# Minibinder variants against a Bacillales RNA polymerase sigma subunit

The target was RNA polymerase subunit sigma from Bacillales, possibly a single domain of it.

Target sequence: MEIELVYRAYRPLLLSIAYRMLGSVIHAEDVVQDAFVTVQQQGIHKESSSVRNLKAYLCKMVTNRCLDYLKSTRKKRELYVGTWLPEPLVQNYKAARESVSAVEHDPLQTIELEDTISYAFLVMLDRLTPIERAVFILREAFEFDYGDIADFLNKTDVGCRKIYSRLKRKIQDEPEVELTPSVQSEQLTLRFLQATSSGDMEGLLKMLSHDVALYSDGGGKVVAAVKPVTSSQRVLAFIQGLLSKGDGAGIVRLVKVNGQLGFVLSGPSEAFPTVVSLAFRNDCIERIYILRNPDKLQHLNLG

Starting binder: MEEIVKAIFEDSTNANEAGSAFRSLLRSMSKEDRKKLKELAEKEMKKRGNKSIFLRRLLRIIFFYAI

Structure prediction before any mutation:
């Protein structure tokens, strides 16, 4: 009885941990559900445990199941065709939908969206080792004490402090991309879309940083660049090639990708949509993320 | 129900966590249980004083639209 209320209260926290750990909505839901079933089956909630103890136990179990999942899928990731990118959280762009919107009747969903992790941040987390990711997520995003983190991971307090301190310095002092969206990010996204739609290659080049990289995930099911496209000249040529083929001739819809402005491309020659998200540094486009793997886009509402 | 309400106020690391917990509970509750949850949350918030204007505003929005 009490464990069900604790689970209901903290399911969003558990999902947020799992999503940041795994980069997958579907697998995060599975891990969280499996953790709840395990607690019920083992009768742990029948001990006279406080709500605080049950919350901590569920967070520990979810974290460790995510670590186990990442270890078990490491070899599958090595066989993945092309670049693996996290599953995005895609929602209709609110300003574009206000005149026709069904989303306006759910203000609770709107509030939750504004508190989500940015897509660039999620991509950065995927580059960390599973243990590094867990330490950083638990400390930075959820403010767990190092003692709790150490207990969750069967590590020492000192070890967790060292991991977090090293990562925080690298990530926050000299970031490769801005991990928190700004007002300029939205304007730059709109300018990118305008430049590509008008064929303004000179304007587009000025928007790209010299070390820009384009990542495309087709999952082996949809054509995508197998390796990242690096440098402003190569990225421009890649985009120019797509435009000359008419790949950008379809419908463009504005969306929010993990709470930031992005867009969805749909075309007559493609059976599946493409989601685009940009990351910035120094008011230039530093990263371009192109999501085409249908397995990661099934949750999109195309209606 | 009183126990989980107290725990959310005592053990949440920030206002967003507390708000998310109450929102999740409300989604799974009957209309009668939602009213009781609101009453308990308001009582607990009043007892603890107004330490965060942001949390108070967030909870008003959550409970207003959920009930």
């Amino acid at each position: 009885m009490e464990i069900e209320l604790v689970y209901r209260a903290y399911r969003p926290l558990l999902l947020s941990i799992a999503y940041r750990m795994l980069g997958s909505v579907i697998h995060a839901e599975d891990v969280v559900q499996d953790a709840f079933v395990t607690v019920q089956q083992q009768g742990i909630h029948k001990e006279s445990s406080s709500v605080r103890n049950l919350k901590a136990y569920l967070c520990k179990m979810v974290t460790n199941r995510c670590l186990d999942y990442l270890k078990s899928t490491r070899k599958k990731r090595e066989l993945y065709v092309g670049t693996w990118l996290p599953e995005p959280l895609v929602q209709n762009y609110k300003a574009a939908r206000e005149s026709v919107s069904a989303v306006e009747h759910d203000p609770l969903q709107t509030i939750e969206l504004e508190d989500t992790i940015s897509y660039a941040f999620l991509v950065m987390l995927d580059r960390l080792t599973p243990i590094e990711r867990a330490v950083f997520i638990l400390r930075e995003a959820f403010e767990f004490d190092y003692g709790d983190i150490a207990d969750f991971l069967n590590k020492t307090d000192v070890g967790c402090r060292k991991i977090y301190s090293r990562l925080k310095r690298k990530i926050q002092d000299e970031p490769e991309v801005e991990l928190t969206p700004s007002v300029q990010s939205e304007q730059l996204t709109l300018r990118f879309l305008q430049a590509t739609s008008s064929g303004d290659m000179e304007g587009l080049l000025k928007m790209l940083s010299h070390d820009v990289a384009l990542y495309s995930d087709g999952g082996g099911k949809v054509v995508a660049a197998v390796k990242p496209v690096t440098s402003s000249q190569r990225v421009l040529a890649f985009i120019q090639g797509l435009l000359s083929k008419g790949d950008g001739a379809g419908i463009v819809r504005l969306v929010k990708v993990n709470g930031q402005l992005g867009f969805v491309l749909s075309g007559p020659s493609e059976a599946f949509p493409t989601v685009v998200s940009l990351a910035f540094r120094n008011d230039c486009i530093e990263r371009i993320y192109i999501l085409r793997n249908p397995d990661k886009l099934q949750h999109l509402n195309l209606g | 129900m009183e126990e989980i309400v107290k725990a959310i106020f005592e053990d949440s690391t920030n206002a967003n966590e507390a708000g998310s917990a109450f929102r999740s509970l409300l989604r799974s509750m009957s209309k009668e249980d939602r009213k009781k949850l609101k009453e308990l949350a308001e009582k607990e918030m009043k007892k603890r004083g107004n330490k965060s204007i942001f949390l108070r505003r967030l909870l008003r929005i959550i409970f207003f639209y959920a009930i």

All structures were computed, as was every verdict on whether a mutation strengthened, weakened or maintained binding; nothing was measured.

## A7E/N16D

The predicted effect of A7E/N16D was negative. The mutations added acidic side chains to the binder's first and second helices. Neither this variant nor the starting design could be placed reliably on the target, so contacts did not explain the result. The starting design remained the template, the best design so far and the basis for the next variant.

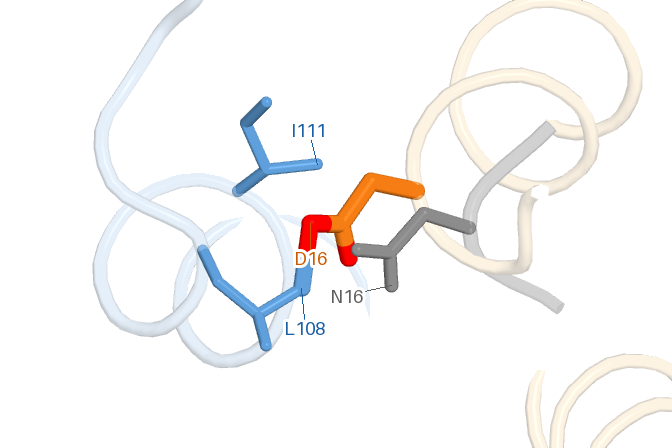
N16D near target L108 and I111, with the old binder overlaid on the new pose, the old side chain in gray, the new one in orange and target residues in blue. Each close-up shows one of several predicted models, with close polar atoms joined by dashes; only those that persist from model to model count as bonds in the text.

## L25R

L25R had a negative predicted effect and was dropped. It exchanged a hydrophobic side chain in helix 2 for a long, positively charged one. The binding mode stayed uncertain, leaving no interaction to blame.

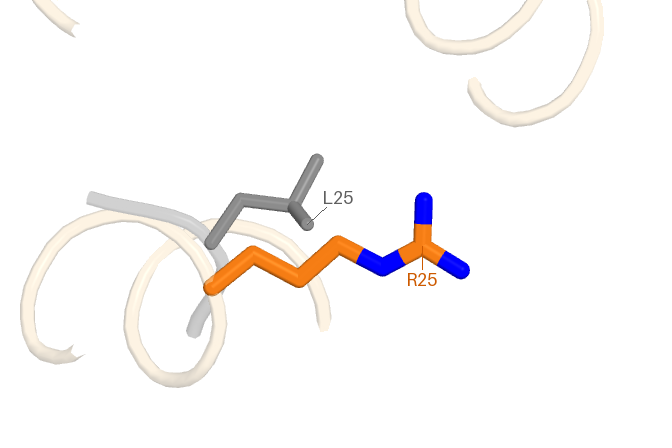
L25R, with the old binder overlaid on the new pose and no target residue near enough to draw.

## S20A/I62M

For S20A/I62M, the predicted effect was negative. Helix 2 lost a hydroxyl group, and a branched side chain in helix 4 became a flexible one. With no dependable model of the complex, the cause was unclear, and neither mutation was kept.

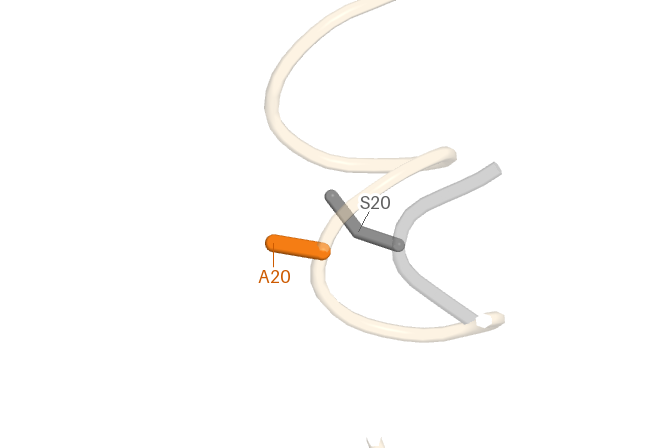
S20A, with the old binder superimposed on the new pose and no target residue in range.

## E3K

E3K was predicted to be essentially neutral. Reversing this charge near the start of helix 1 left the binder without a well-defined position on the target, and the template was unchanged.

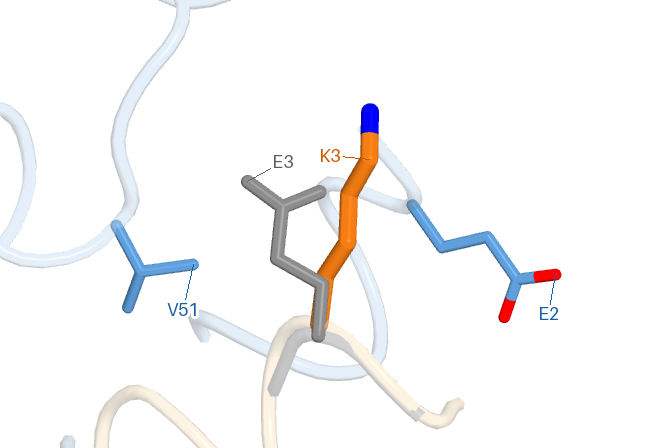
E3K alongside target E2 and V51.

## I4Y/S24R

The predicted effect was negative for I4Y/S24R, which was discarded. Both mutations added bulk, an aromatic ring in helix 1 and a charged side chain in helix 2. The docking was too uncertain to show whether either was in the way.

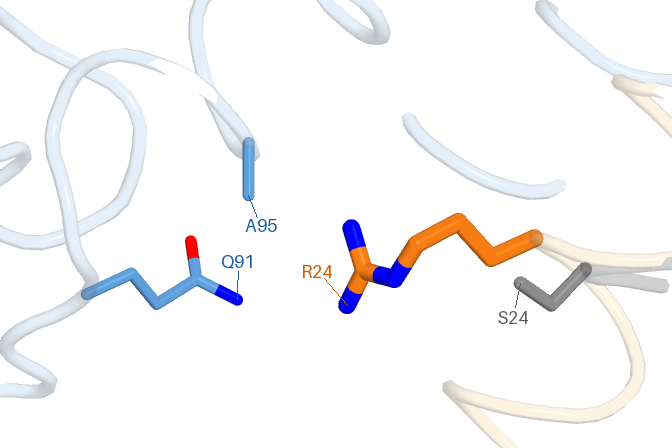
S24R near target Q91 and A95, with the old binder overlaid on the new pose.

## D11N/L25I

D11N/L25I came out with a negative predicted effect. One mutation removed a charge from helix 1, and the other moved a side-chain branch closer to the backbone of helix 2. No trustworthy interface emerged to account for the outcome, and the template stayed as it was.

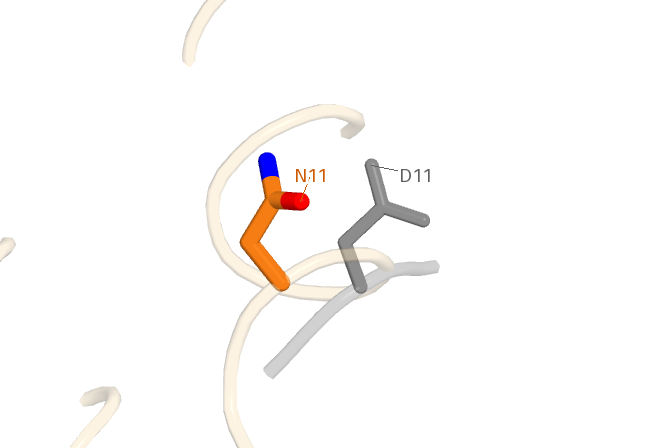
D11N, with the old binder superimposed on the new pose and no target residue close enough to show.

## N14H

N14H was set aside after a negative predicted effect. It replaced an amide with an imidazole ring in the loop between helices 1 and 2. The complex was poorly defined with either residue, so the reason was unknown.

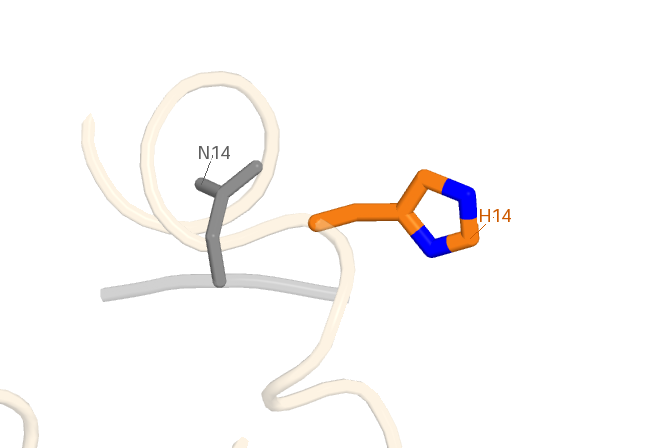
N14H, with the old binder overlaid on the new pose and no target residue within drawing distance.

## I8V/A21L

With I8V/A21L, the predicted effect was negative. The pair shrank a hydrophobic side chain in helix 1 and enlarged one in helix 2. This might have altered the binder's own packing, but there were no reliable target contacts to interpret. The starting design remained the template.

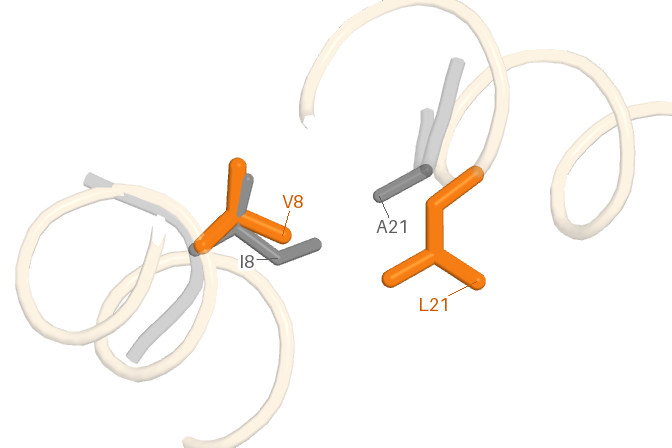
A21L and I8V, with the old binder overlaid on the new pose and no target residue near enough to draw.

## E3V/S24G

E3V/S24G had a large positive predicted effect and became the template. For the first time, the binder settled into a credible position on the target. V3 in helix 1 grazed target V51, while G24 in helix 2 lightly touched target R8 and P12.

Such faint contacts hardly explained so large a change. Removing the serine side chain may have let helix 2 lie closer to the target, and valine may have suited the hydrophobic V51 better than glutamate or lysine. Neither mutation was tested alone, so the gain belonged to the pair.

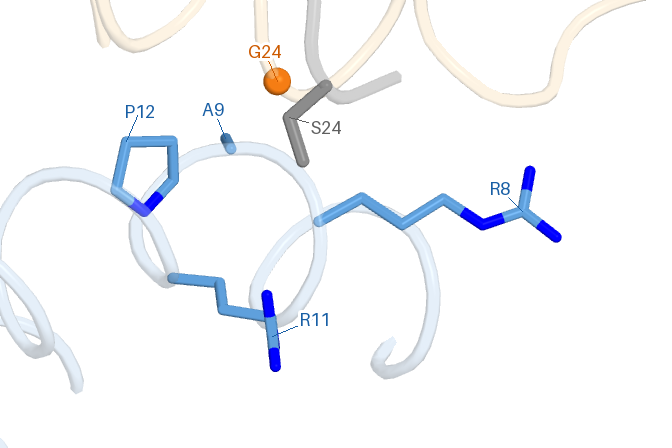
S24G with target R8, A9, R11 and P12.

## L25V

The predicted effect of L25V was strongly negative, and leucine was retained. In the template, L25 of helix 2 rested against target L5 and A9; with valine, the binder no longer docked convincingly. Valine is shorter and branches next to the backbone, so it probably filled this hydrophobic site poorly and was less comfortable in a helix. The earlier variants with arginine or isoleucine here were consistent with a preference for leucine, although neither had a reliable structure and isoleucine came with a second mutation.

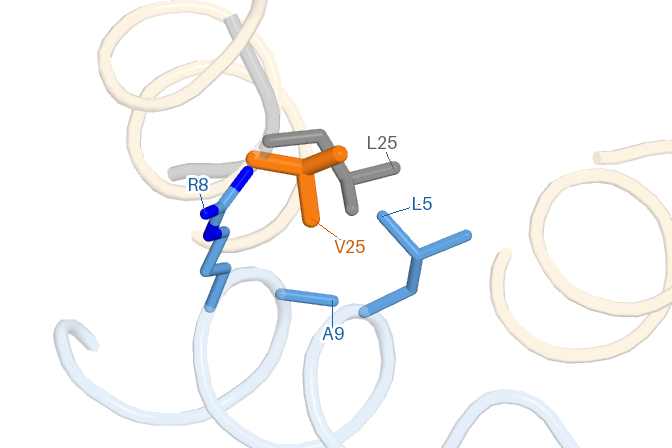
L25V with target L5, R8 and A9, the variant overlaid on the earlier design's pose.

## A7G

A7G produced a large negative predicted effect and was not kept. The methyl group of A7 in helix 1 had sat against target V51, and without it the binding mode became uncertain again. Glycine likely cost both a snug hydrophobic contact and some helix stability. The earlier A7E/N16D result also fitted a preference for a small nonpolar residue here, without isolating it.

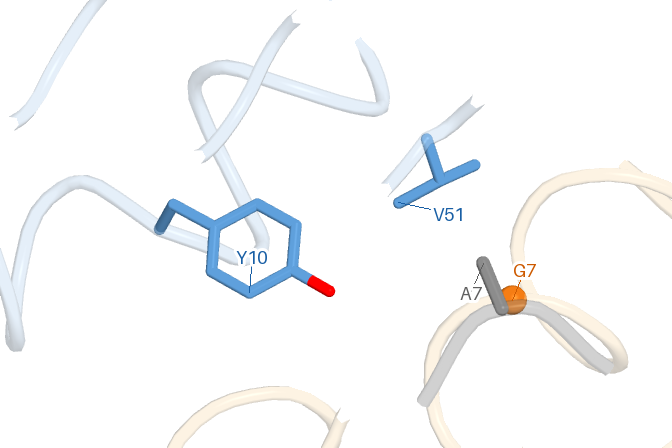
A7G beside target Y10 and V51.

## T13N

For T13N, the predicted effect was positive, and the variant became the template. T13, in the loop after helix 1, had formed a hydrogen bond to the backbone of target F142. Asparagine preserved that bond and also lay against target E143 and F144. Its amide reaches farther than the threonine hydroxyl, which plausibly let it cover more of this target loop while still satisfying the backbone.

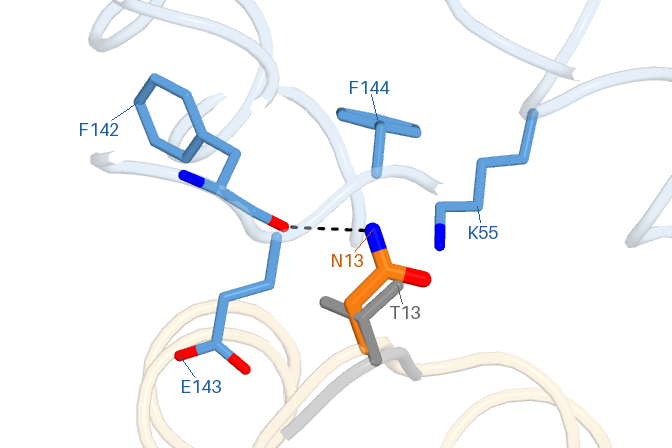
T13N with target K55, F142, E143 and F144.

## I4V

I4V was strongly negative in its predicted effect, so isoleucine stayed. I4 in helix 1 had nestled among target L5, V6, A9 and V51. Valine, just one carbon smaller, only brushed L5, V6 and A9 and no longer reached V51. The patch apparently needed to be filled closely. Bulk alone was not obviously the answer, given the earlier result for I4Y/S24R.

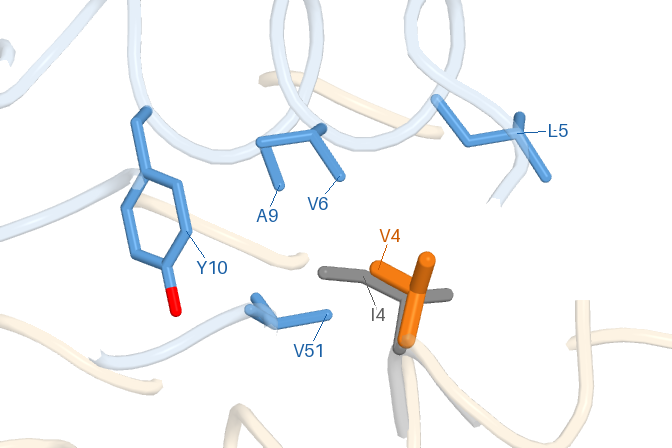
I4V among target L5, V6, A9, Y10 and V51.

## V3L/A66L

A negative predicted effect followed V3L/A66L, and the template was unchanged. Leucine at position 3 lost the light touch that valine had made with target V51. Position 66, in helix 4, had no lasting contact with the target as either alanine or leucine. The added hydrophobic bulk thus gained no interface, though the decline could not be assigned to either mutation.

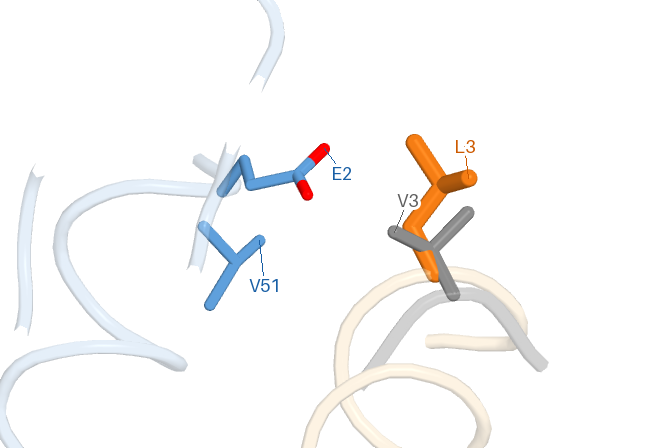
V3L near target E2 and V51.

## S20M

The predicted effect was positive for S20M, which was carried into the template. S20 in helix 2 had only skimmed target A9 and P12, whereas methionine lay firmly against P12 and L13. A long, flexible, nonpolar side chain probably covered this hydrophobic surface better than a short polar one. Alanine, tried earlier alongside I62M, would have offered no such reach.

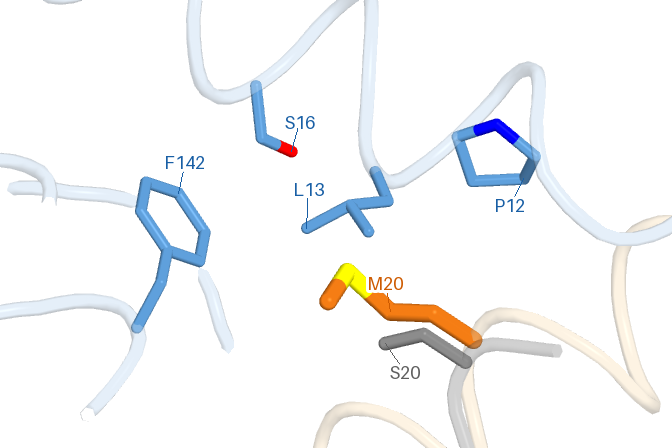
S20M with target P12, L13, S16 and F142.

## E17W/R23K

E17W/R23K had a large negative predicted effect, and both helix 2 mutations were dropped. E17 had leaned on target L13 and formed a salt bridge with target K55. Tryptophan contacted target Y10, L13 and K55 but could not pair with the charge. R23 had stretched across target L108, I111 and E112 and formed a salt bridge with target D115; lysine kept only the L108 contact.

The changes spread beyond the mutated positions. Binder D11 gained a salt bridge with target K55 but lost its backbone hydrogen bond with that residue. Binder N13 lost both its hydrogen bond to the target F142 backbone and its contact with target E143. The broken salt bridges and disturbed loop probably outweighed the new aromatic contacts, although the share of each mutation was unresolved.

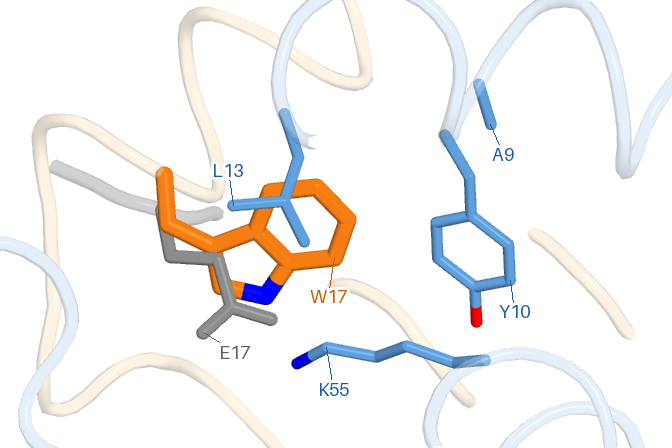
E17W with target A9, Y10, L13 and K55.

## Final design

The best design overall carried E3V/T13N/S20M/S24G. Its predicted binding was far better than that of the starting design, and its interface was modelled with confidence.

Final binder: MEVIVKAIFEDSNNANEAGMAFRGLLRSMSKEDRKKLKELAEKEMKKRGNKSIFLRRLLRIIFFYAI

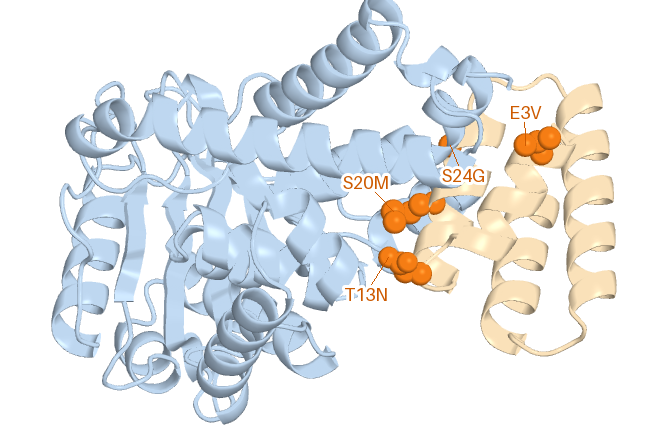
The whole final complex, with the target in pale blue, the binder in pale orange and side chains that differ from the start as orange spheres.

## What the predictions favored

The predictions favored closely fitted nonpolar side chains along the target's N-terminal helix and nearby V51. Binder I4, A7 and L25 covered the patch formed by target L5, V6, A9 and V51, and trimming any of them was very costly. Binder A21 also met target A9, while M20 extended the coverage to target P12 and L13. Small residues at binder positions 3 and 24, valine and glycine, were favored as a pair.

Around this core, the models favored polar groups with matching partners. Binder N13 hydrogen-bonded to the target F142 backbone, and binder N14 to target E143. The binder's acidic D11 and E17 paired with target R52 and K55, respectively. Binder R23 combined a long reach over target L108 and I111 with a salt bridge to target D115, and binder I61 and Y65 added contacts with target I111 and P107. Binder R27 sat near the like-charged target R11, a possible liability that went untested.

Overall, the predictions argued against shortening the hydrophobic anchors, replacing E17 and R23 together, or adding nonpolar bulk that did not reach the target.